User: The target is a bacterial type II toxin-antitoxin system toxin of the YafQ family.

Target sequence: MKSIRRSTQFKKDYKRIKKSCKNIAELRQVINKLANDEELEPKYRDHALVGNYSGCRECHIEPDWLLIYKNSITELALIRTGSHSELF

Starting nanobody, numbered sequentially along the chain: QVQLQESGGGLVQAGGSLRLSCAASGRTSIIADMGWFRKAPGKEREFVAAIDWDDGDTYYADSVKGRFAFSRDNAKNTVYLQMNSLKPEDTAVYYCVAAFLDDPESHDSSAYNYWGQGTQVTVSS

Computed backbone of the complex, before any changes:
Amino acid sequence: MKSIRRSTQFKKDYKRIKKSCKNIAELRQVINKLANDEELEPKYRDHALVGNYSGCRECHIEPDWLLIYKNSITELALIRTGSHSELF
Amino acid sequence: QVQLQESGGGLVQAGGSLRLSCAASGRTSIIADMGWFRKAPGKEREFVAAIDWDDGDTYYADSVKGRFAFSRDNAKNTVYLQMNSLKPEDTAVYYCVAAFLDDPESHDSSAYNYWGQGTQVTVSS
């Protein structure tokens, strides 16, 4: 499993998510897969982002619960998480 | 990788006290949560205590509240579990644990990615 880095904004986003009865186990499972360079199942709709998040990828933990990340050879960087309206 | 090394276990009389230590090394910047689980013979692993690495909030199993105190050495990647008013029921192997996502209220051992080797605590009556 490669190194995982949490951005300052991700830490704030995550605290908000914890308070909202979200399935944290699902988020953890997705992050574990990404950190091991495993392909995500199609339901997570993993794809590259453009514009303000150029260089990042996005996947959907739930339909309106996003994880924005950068995955390099040595590191998985967790950038943001939350609803589309919160992150865009 | 994160490595965890426990110390401070041993034999103590009921009503006594013991202080466990856990030192984290390696890529410790990924740690969001550190905690303790224990395993007694014939029982499942049981959540004991955890600390949120970022805000310092501590969490305890109901069975140890008021008796155990979790603390962190800000100068080092070391946490402590002060165990007071020990009972024979506290006899177990105590494991230091760490996670990259803090979820200490779940009490779920699968939430913890890194585990120490364990230290034996034996409380005699």
């Amino acid at each position: 499993m490669k190194s995982i880095r949490r951005s300052t904004q991700f830490k704030k986003d995550y605290k908000r998510i914890k308070k909202s009865c979200k399935n944290i186990a699902e988020l953890r499972q997705v992050i574990n897969k990404l950190a091991n360079d495993e392909e995500l199942e199609p339901k997570y709709r993993d794809h590259a982002l453009v514009g303000n998040y150029s260089g990042c990828r996005e996947c959907h933990i739930e339909p309106d619960w996003l994880l924005i990340y950068k995955n390099s050879i040595t590191e998985l960087a967790l950038i943001r998480t939350g609803s589309h309206s919160e992150l865009f | 990788q994160v490595q965890l090394q426990e110390s401070g276990g041993g034999l103590v009389q009921a009503g006594g006290s013991l202080r466990l230590s856990c030192a984290a090394s390696g890529r410790t910047s990924i740690i969001a949560d550190m905690g303790w689980f224990r395993k007694a013979p014939g029982k499942e692993r049981e959540f004991v205590a955890a600390i949120d690495w970022d805000d310092g909030d501590t969490y305890y199993a109901d069975s140890v509240k008021g008796r155990f105190a979790f603390s962190r050495d800000n100068a080092k990647n070391t946490v402590y579990l002060q165990m007071n008013s020990l009972k024979p029921e506290d006899t177990a192997v105590y494991y230091c644990v760490a996670a990259f996502l803090d979820d200490p209220e779940s009490h779920d051992s699968s939430a913890y990615n890194y585990w120490g080797q364990g230290t034996q605590v034996t409380v005699s009556s």

Expert: All structures and outcomes here are computed predictions, and none is confirmed by experiment.

User: I'm thinking about L to I at position 101 with S to E at position 110 for the binder. Worth it?

Expert: Probably not; binding is predicted to fall. In CDR3, L101 packs against the target's F10, Y14, L27, R28 and I31, while S110 only grazes R28. The mutant has no reliable pose. Isoleucine's earlier branching may fit this largely hydrophobic patch poorly, but the two substitutions aren't separated.

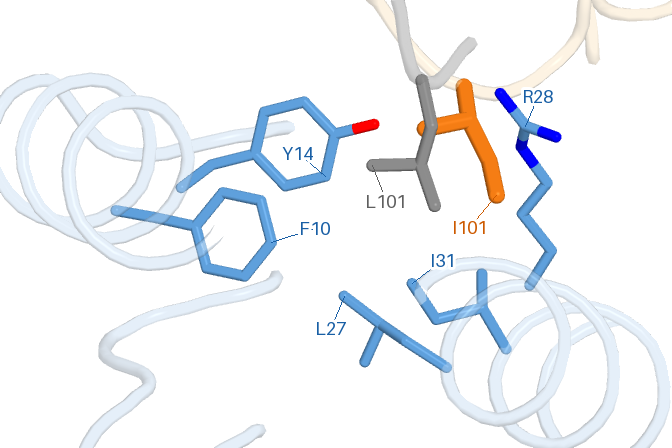
L to I at position 101, with the old side chain gray, the new one orange, and target F10, Y14, L27, R28 and I31 blue. Throughout, dashed lines are the polar contacts of just the one model drawn; some don't hold up in repeat predictions, and the text doesn't count them.

User: Would you keep or drop D to R at position 103?

Expert: Drop it; predicted binding suffers. D103 in CDR3 forms a salt bridge with the target's R28, and the mutant cannot be placed with confidence. Arginine probably replaces that attraction with repulsion.

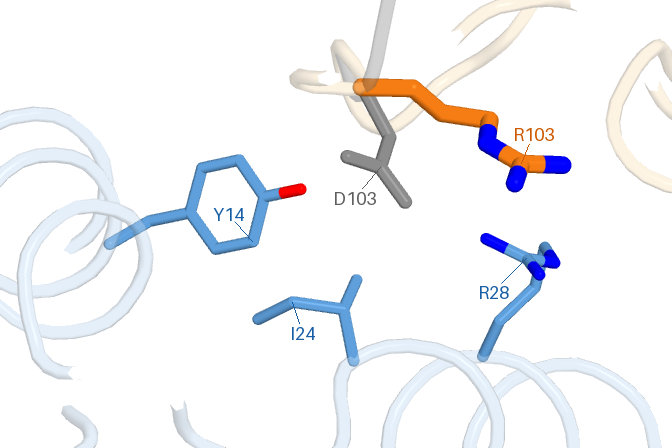
D to R at position 103, with target Y14, I24 and R28.

User: Tell me plainly whether S to D at position 110 helps or harms binding.

Expert: Neither, really, in the predictions. Aspartate, like serine, only brushes the target's R28, apparently too peripherally for its charge to matter. The parent sequence stays.

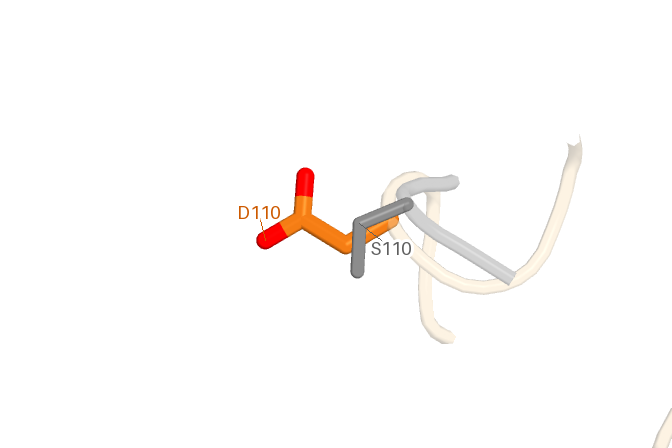
S to D at position 110, with no target residue near enough to draw.

User: Is L to F at position 101 deleterious to binding?

Expert: Yes, it is predicted to be. Leucine's packing against the target's helices gives way to an uncertain pose. Phenylalanine is hydrophobic too, so its larger, flat ring is the likely problem.

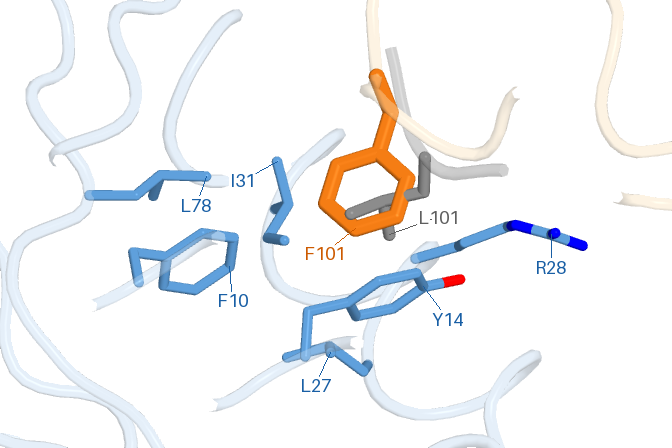
L to F at position 101, with target F10, Y14, L27, R28, I31 and L78.

User: Could you tell me whether D to F at position 103 improves affinity?

Expert: No, predicted affinity drops, and no convincing pose emerges. Phenylalanine cannot make aspartate's salt bridge to the target's R28. Since a neutral residue also does worse, losing that pairing seems costly even without repulsion.

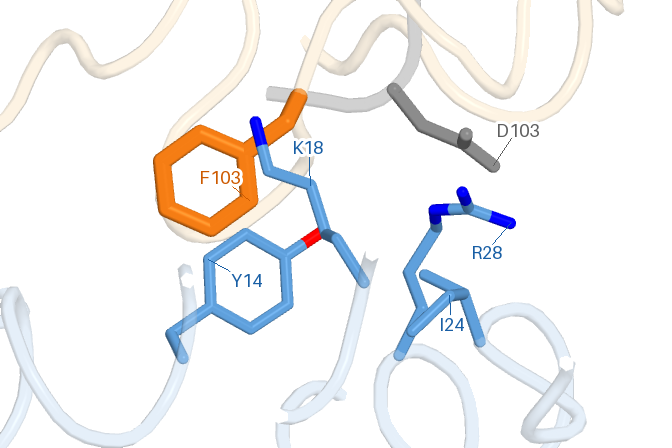
D to F at position 103, overlaid on the parent's pose, with target Y14, K18, I24 and R28.

User: What does D to K at position 54 do to affinity?

Expert: It lowers the predicted affinity. D54 in CDR2 forms a salt bridge with R6, on a target strand. Lysine presumably breaks that pair and faces a like charge, and the binder's placement becomes uncertain.

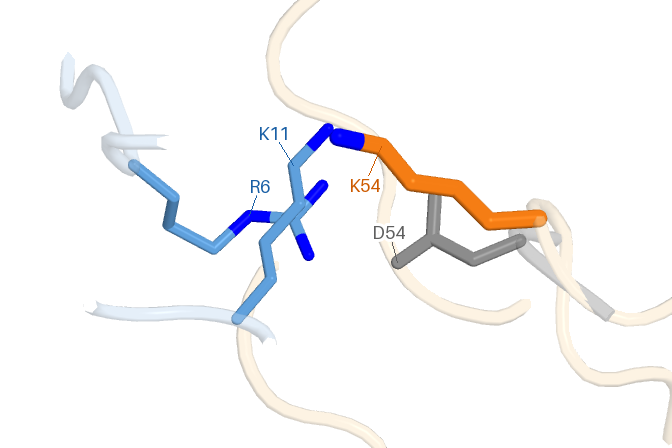
D to K at position 54, overlaid on the parent's pose, with target R6 and K11.

User: Are D to S at position 55 and Y to F at position 114 worth making together?

Expert: Not for binding; no real change is expected. In CDR2, D55 skims the target's K15, and serine has no lasting contact. In CDR3, F114 packs against the target's M1, which tyrosine only grazes. These shifts may be minor or may cancel, and neither substitution is kept.

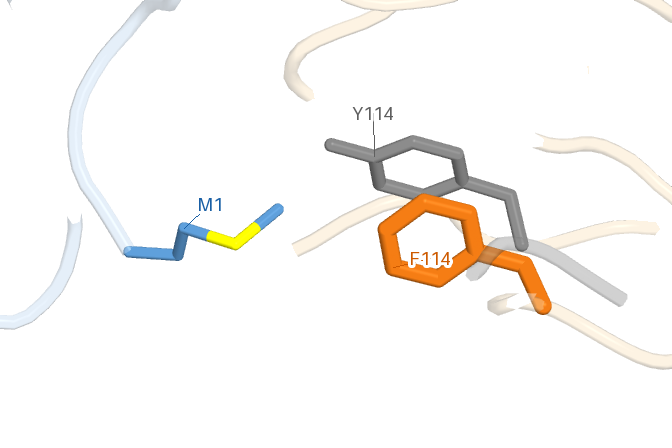
Y to F at position 114, with target M1.

User: Keep or drop S to H at position 110?

Expert: Either way; predicted binding doesn't shift. Histidine has the same glancing contact with the target's R28 as serine, which suggests a tolerant position at the rim. The parent sequence keeps serine.

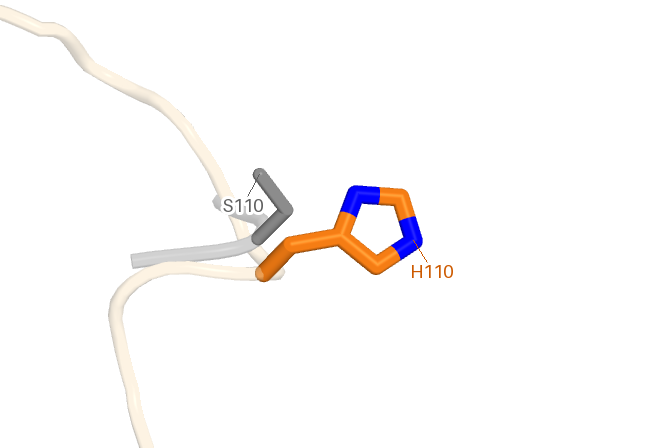
S to H at position 110, with no target residue close enough to show.

User: Does I to A at position 30 help or harm?

Expert: It helps, by prediction, and this mutant becomes the parent sequence. I30 in CDR1 lightly touches the target's S3, I4 and R6; alanine brushes only the last two. Elsewhere, the binder's A111 now packs on target R28, and its N113 on target M1. Less bulk may let the binder settle more closely.

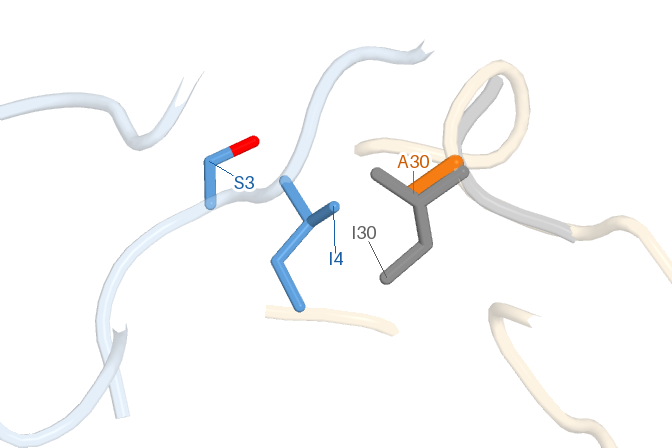
I to A at position 30, with target S3 and I4.

User: Is D to Y at position 54 deleterious?

Expert: Yes, severely so in the predictions. Tyrosine cannot replace the salt bridge to the target's R6, and no dependable pose remains. The missing charge is a likely cause, perhaps compounded by the ring's bulk.

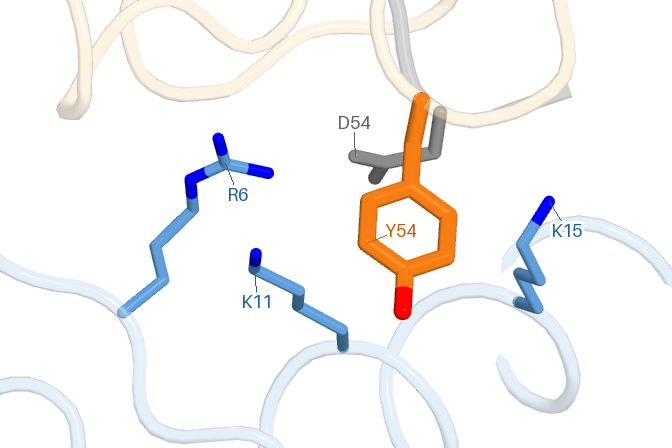
D to Y at position 54, overlaid on the parent's pose, with target R6, K11 and K15.

User: Do I to Q at position 31 and L to F at position 101 together improve affinity?

Expert: No, predicted affinity drops sharply. The binder's I31 in CDR1 makes a backbone hydrogen bond to target R6, and L101 sits in the hydrophobic patch; the mutant has no trustworthy pose. F101 is already unfavorable alone, so glutamine's share is unknown.

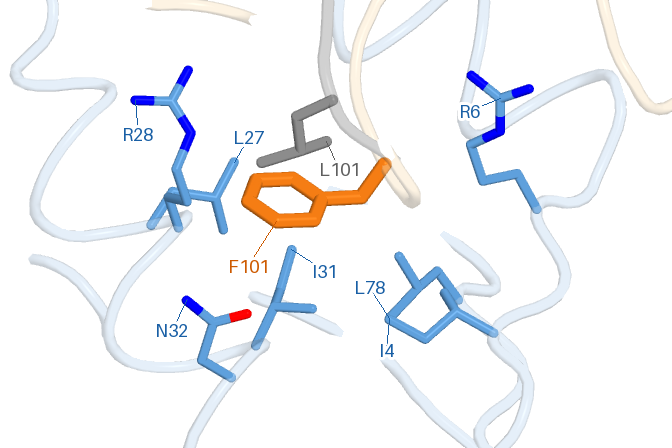
L to F at position 101 in the double mutant, with target I4, R6, L27, R28, I31, N32 and L78.

User: What does Y to W at position 114 do to affinity?

Expert: It raises the predicted affinity, giving a new parent sequence. Both rings pack on the target's M1 in this background, but tryptophan may offer methionine a broader surface. The binder's F100 also gains packing on target R28, while the packing from A111 and N113 disappears, so rearrangement may contribute.

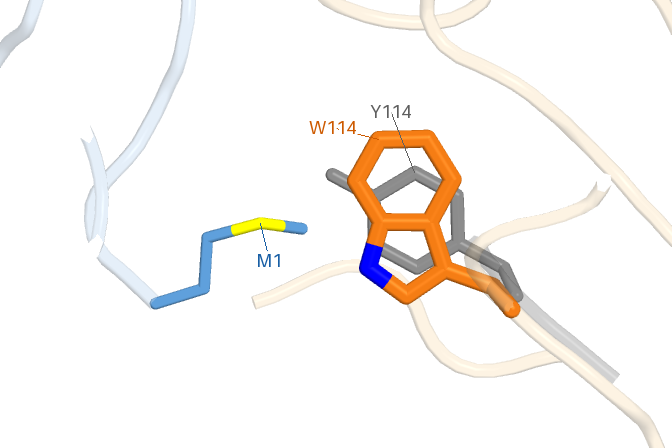
Y to W at position 114, with target M1.

User: I'm considering W to L at position 53 with P to A at position 104. Worth it?

Expert: Probably, yes. A gain in binding is predicted, and both enter the parent sequence. Neither position, in CDR2 and CDR3 respectively, holds a steady target contact before or after. However, the binder's D52 switches its salt bridge from target K18 to K15, and its D102 gains a salt bridge to K15 and a backbone hydrogen bond to K18. Its N113 loses a hydrogen bond to target N32. The loops may be adjusting, though neither substitution can be credited alone.

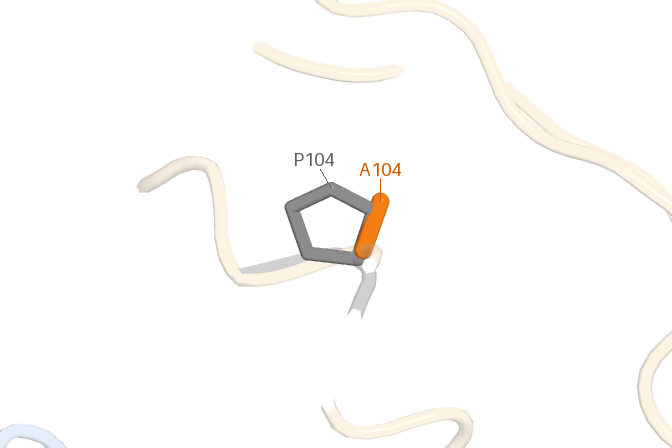
P to A at position 104, with no target residue within drawing range.

User: Would you keep E to D at position 105?

Expert: Drop it; predicted binding suffers. Both acids form a salt bridge from CDR3 to the target's K18, so the contacts don't explain the loss. Glutamate's extra reach might allow better geometry.

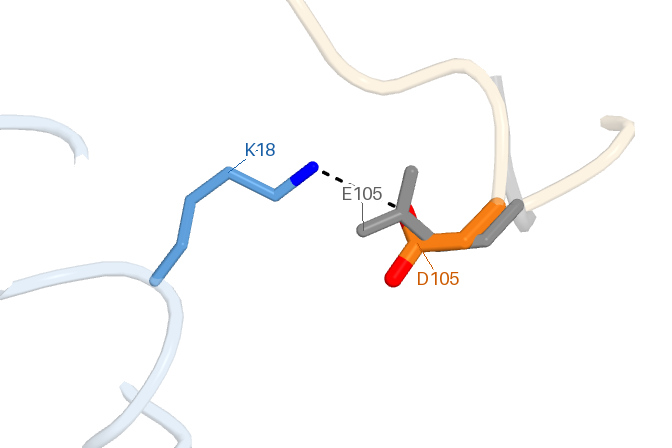
E to D at position 105, with target K18.

User: Plainly, does L to A at position 101 help or harm?

Expert: It harms predicted binding greatly, leaving no credible pose. A methyl group probably cannot fill the space leucine occupies among the target's F10, Y14, L27, R28 and I31. Smaller and larger side chains both fare worse here.

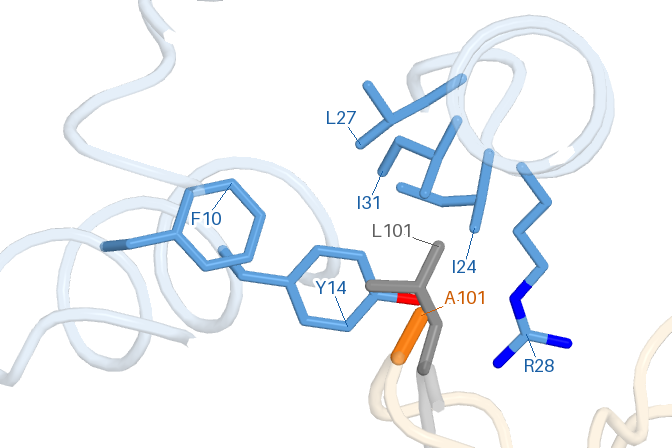
L to A at position 101, with target F10, Y14, I24, L27, R28 and I31.

User: Is D to L at position 54 with L to M at position 101 deleterious?

Expert: Yes, the predicted loss is large, and the pose is unresolved. In this parent sequence, D54 forms salt bridges with target R6 and K11 and packs against K11. Leucine removes that charge while methionine reshapes the hydrophobic anchor, so either could be responsible.

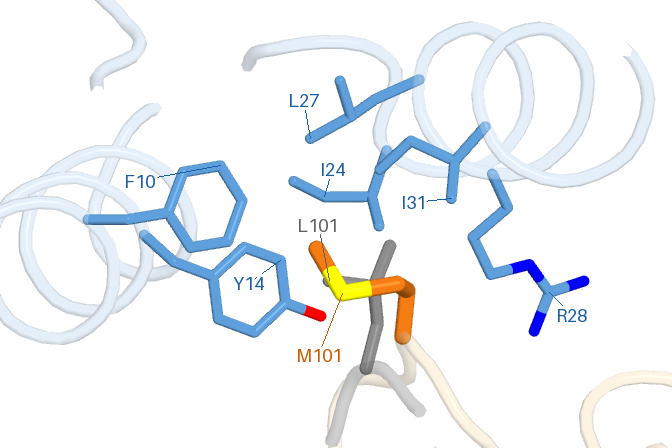
L to M at position 101, with target F10, Y14, I24, L27, R28 and I31.

User: Can you say whether D to G at position 54 with S to N at position 110 improves affinity?

Expert: No, predicted affinity drops. Glycine loses the contacts with target R6 and K11, while N110 still just grazes R28. The binder's D102 gains packing on target Y14, and its N113 a hydrogen bond to N32, evidently without compensating. Given the earlier tolerance at 110, the lost aspartate is the likelier cause.

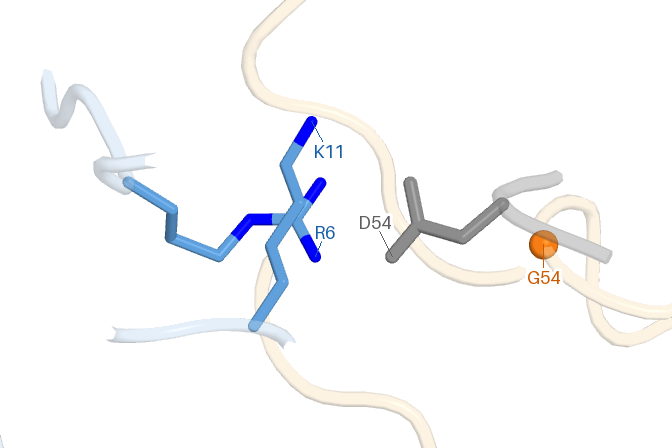
D to G at position 54, with target R6 and K11.

User: What do A to G at position 30 and L to M at position 101 do to affinity?

Expert: They lower predicted affinity steeply. A30 packs on the target's I4 in this parent sequence, whereas glycine merely skims I4 and R6. M101 retains target Y14, L27 and R28 but loses F10 and I31, and the binder's F100 no longer packs on R28. Thinner packing at both sites plausibly explains the fall, in unknown proportions.

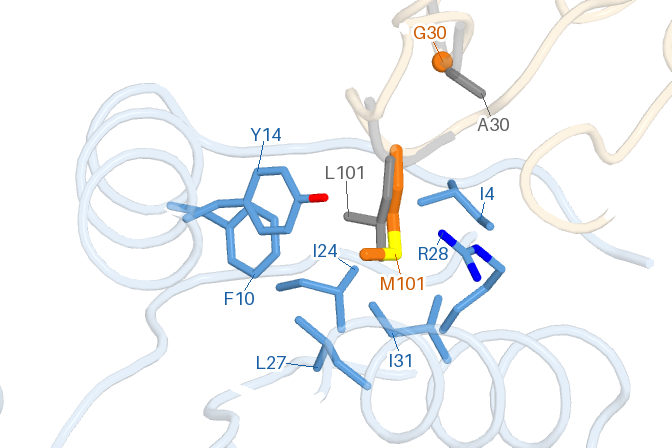
L to M at position 101 and A to G at position 30, with target I4, F10, Y14, I24, L27, R28 and I31.

User: How about T to I at position 58 with D to T at position 102? Worth it?

Expert: Probably, yes. Binding is predicted to improve, and both are kept. Position 58 in CDR2 has no steady target contact either way. T102 preserves the backbone hydrogen bonds to target Y14 and K18, and trades salt bridges with K15 and K18 for a hydrogen bond to K18. Neighboring binder acids may already satisfy those lysines, but the contacts don't clearly explain the gain or show which substitution provides it.

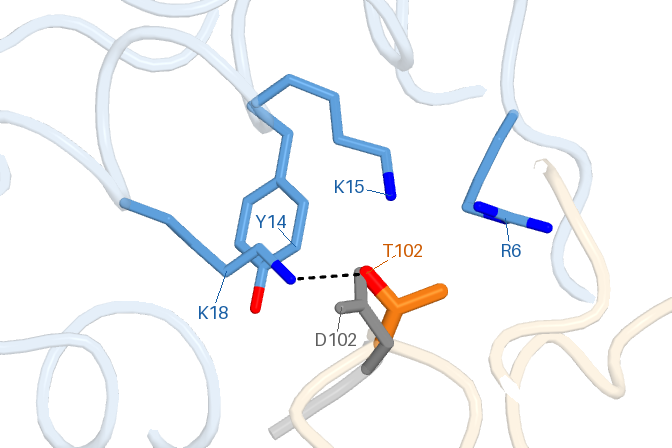
D to T at position 102, with target R6, Y14, K15 and K18.

User: Which design is best overall, and what does this target want?

Expert: The latest mutant is best, with a confidently modelled interface and predicted binding far above the start. It carries A30, L53, I58, T102, A104 and W114.

Final sequence: QVQLQESGGGLVQAGGSLRLSCAASGRTSAIADMGWFRKAPGKEREFVAAIDLDDGDIYYADSVKGRFAFSRDNAKNTVYLQMNSLKPEDTAVYYCVAAFLTDAESHDSSAYNWWGQGTQVTVSS

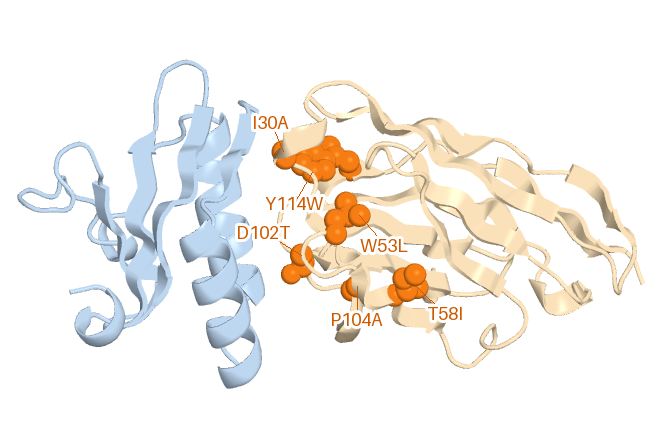
The final complex, with the target pale blue, the binder pale orange, and side chains that differ from the start as orange spheres.

The predictions favor a hydrophobic anchor surrounded by acids. Leucine at binder position 101 fits the target's F10, Y14, L27, R28 and I31, and every mutant replacing it does worse. Beside it, the binder's F100 packs on target I4, R28, I31 and N32.

Around that core, the favored acids are D54 for target R6 and K11, D103 for R28, and E105 for K18, with D52 and D55 meeting K15. Charge isn't needed everywhere, since neutral T102 hydrogen bonds to target Y14 and K18.

At the edge, the predictions favor a small alanine at 30 against target I4 and tryptophan at 114 against target M1, with the binder's R27 resting on S3. Position 110 tolerates aspartate or histidine without gain. They disfavor reshaping L101, shortening E105, and replacing D54 or D103 with neutral or positive side chains.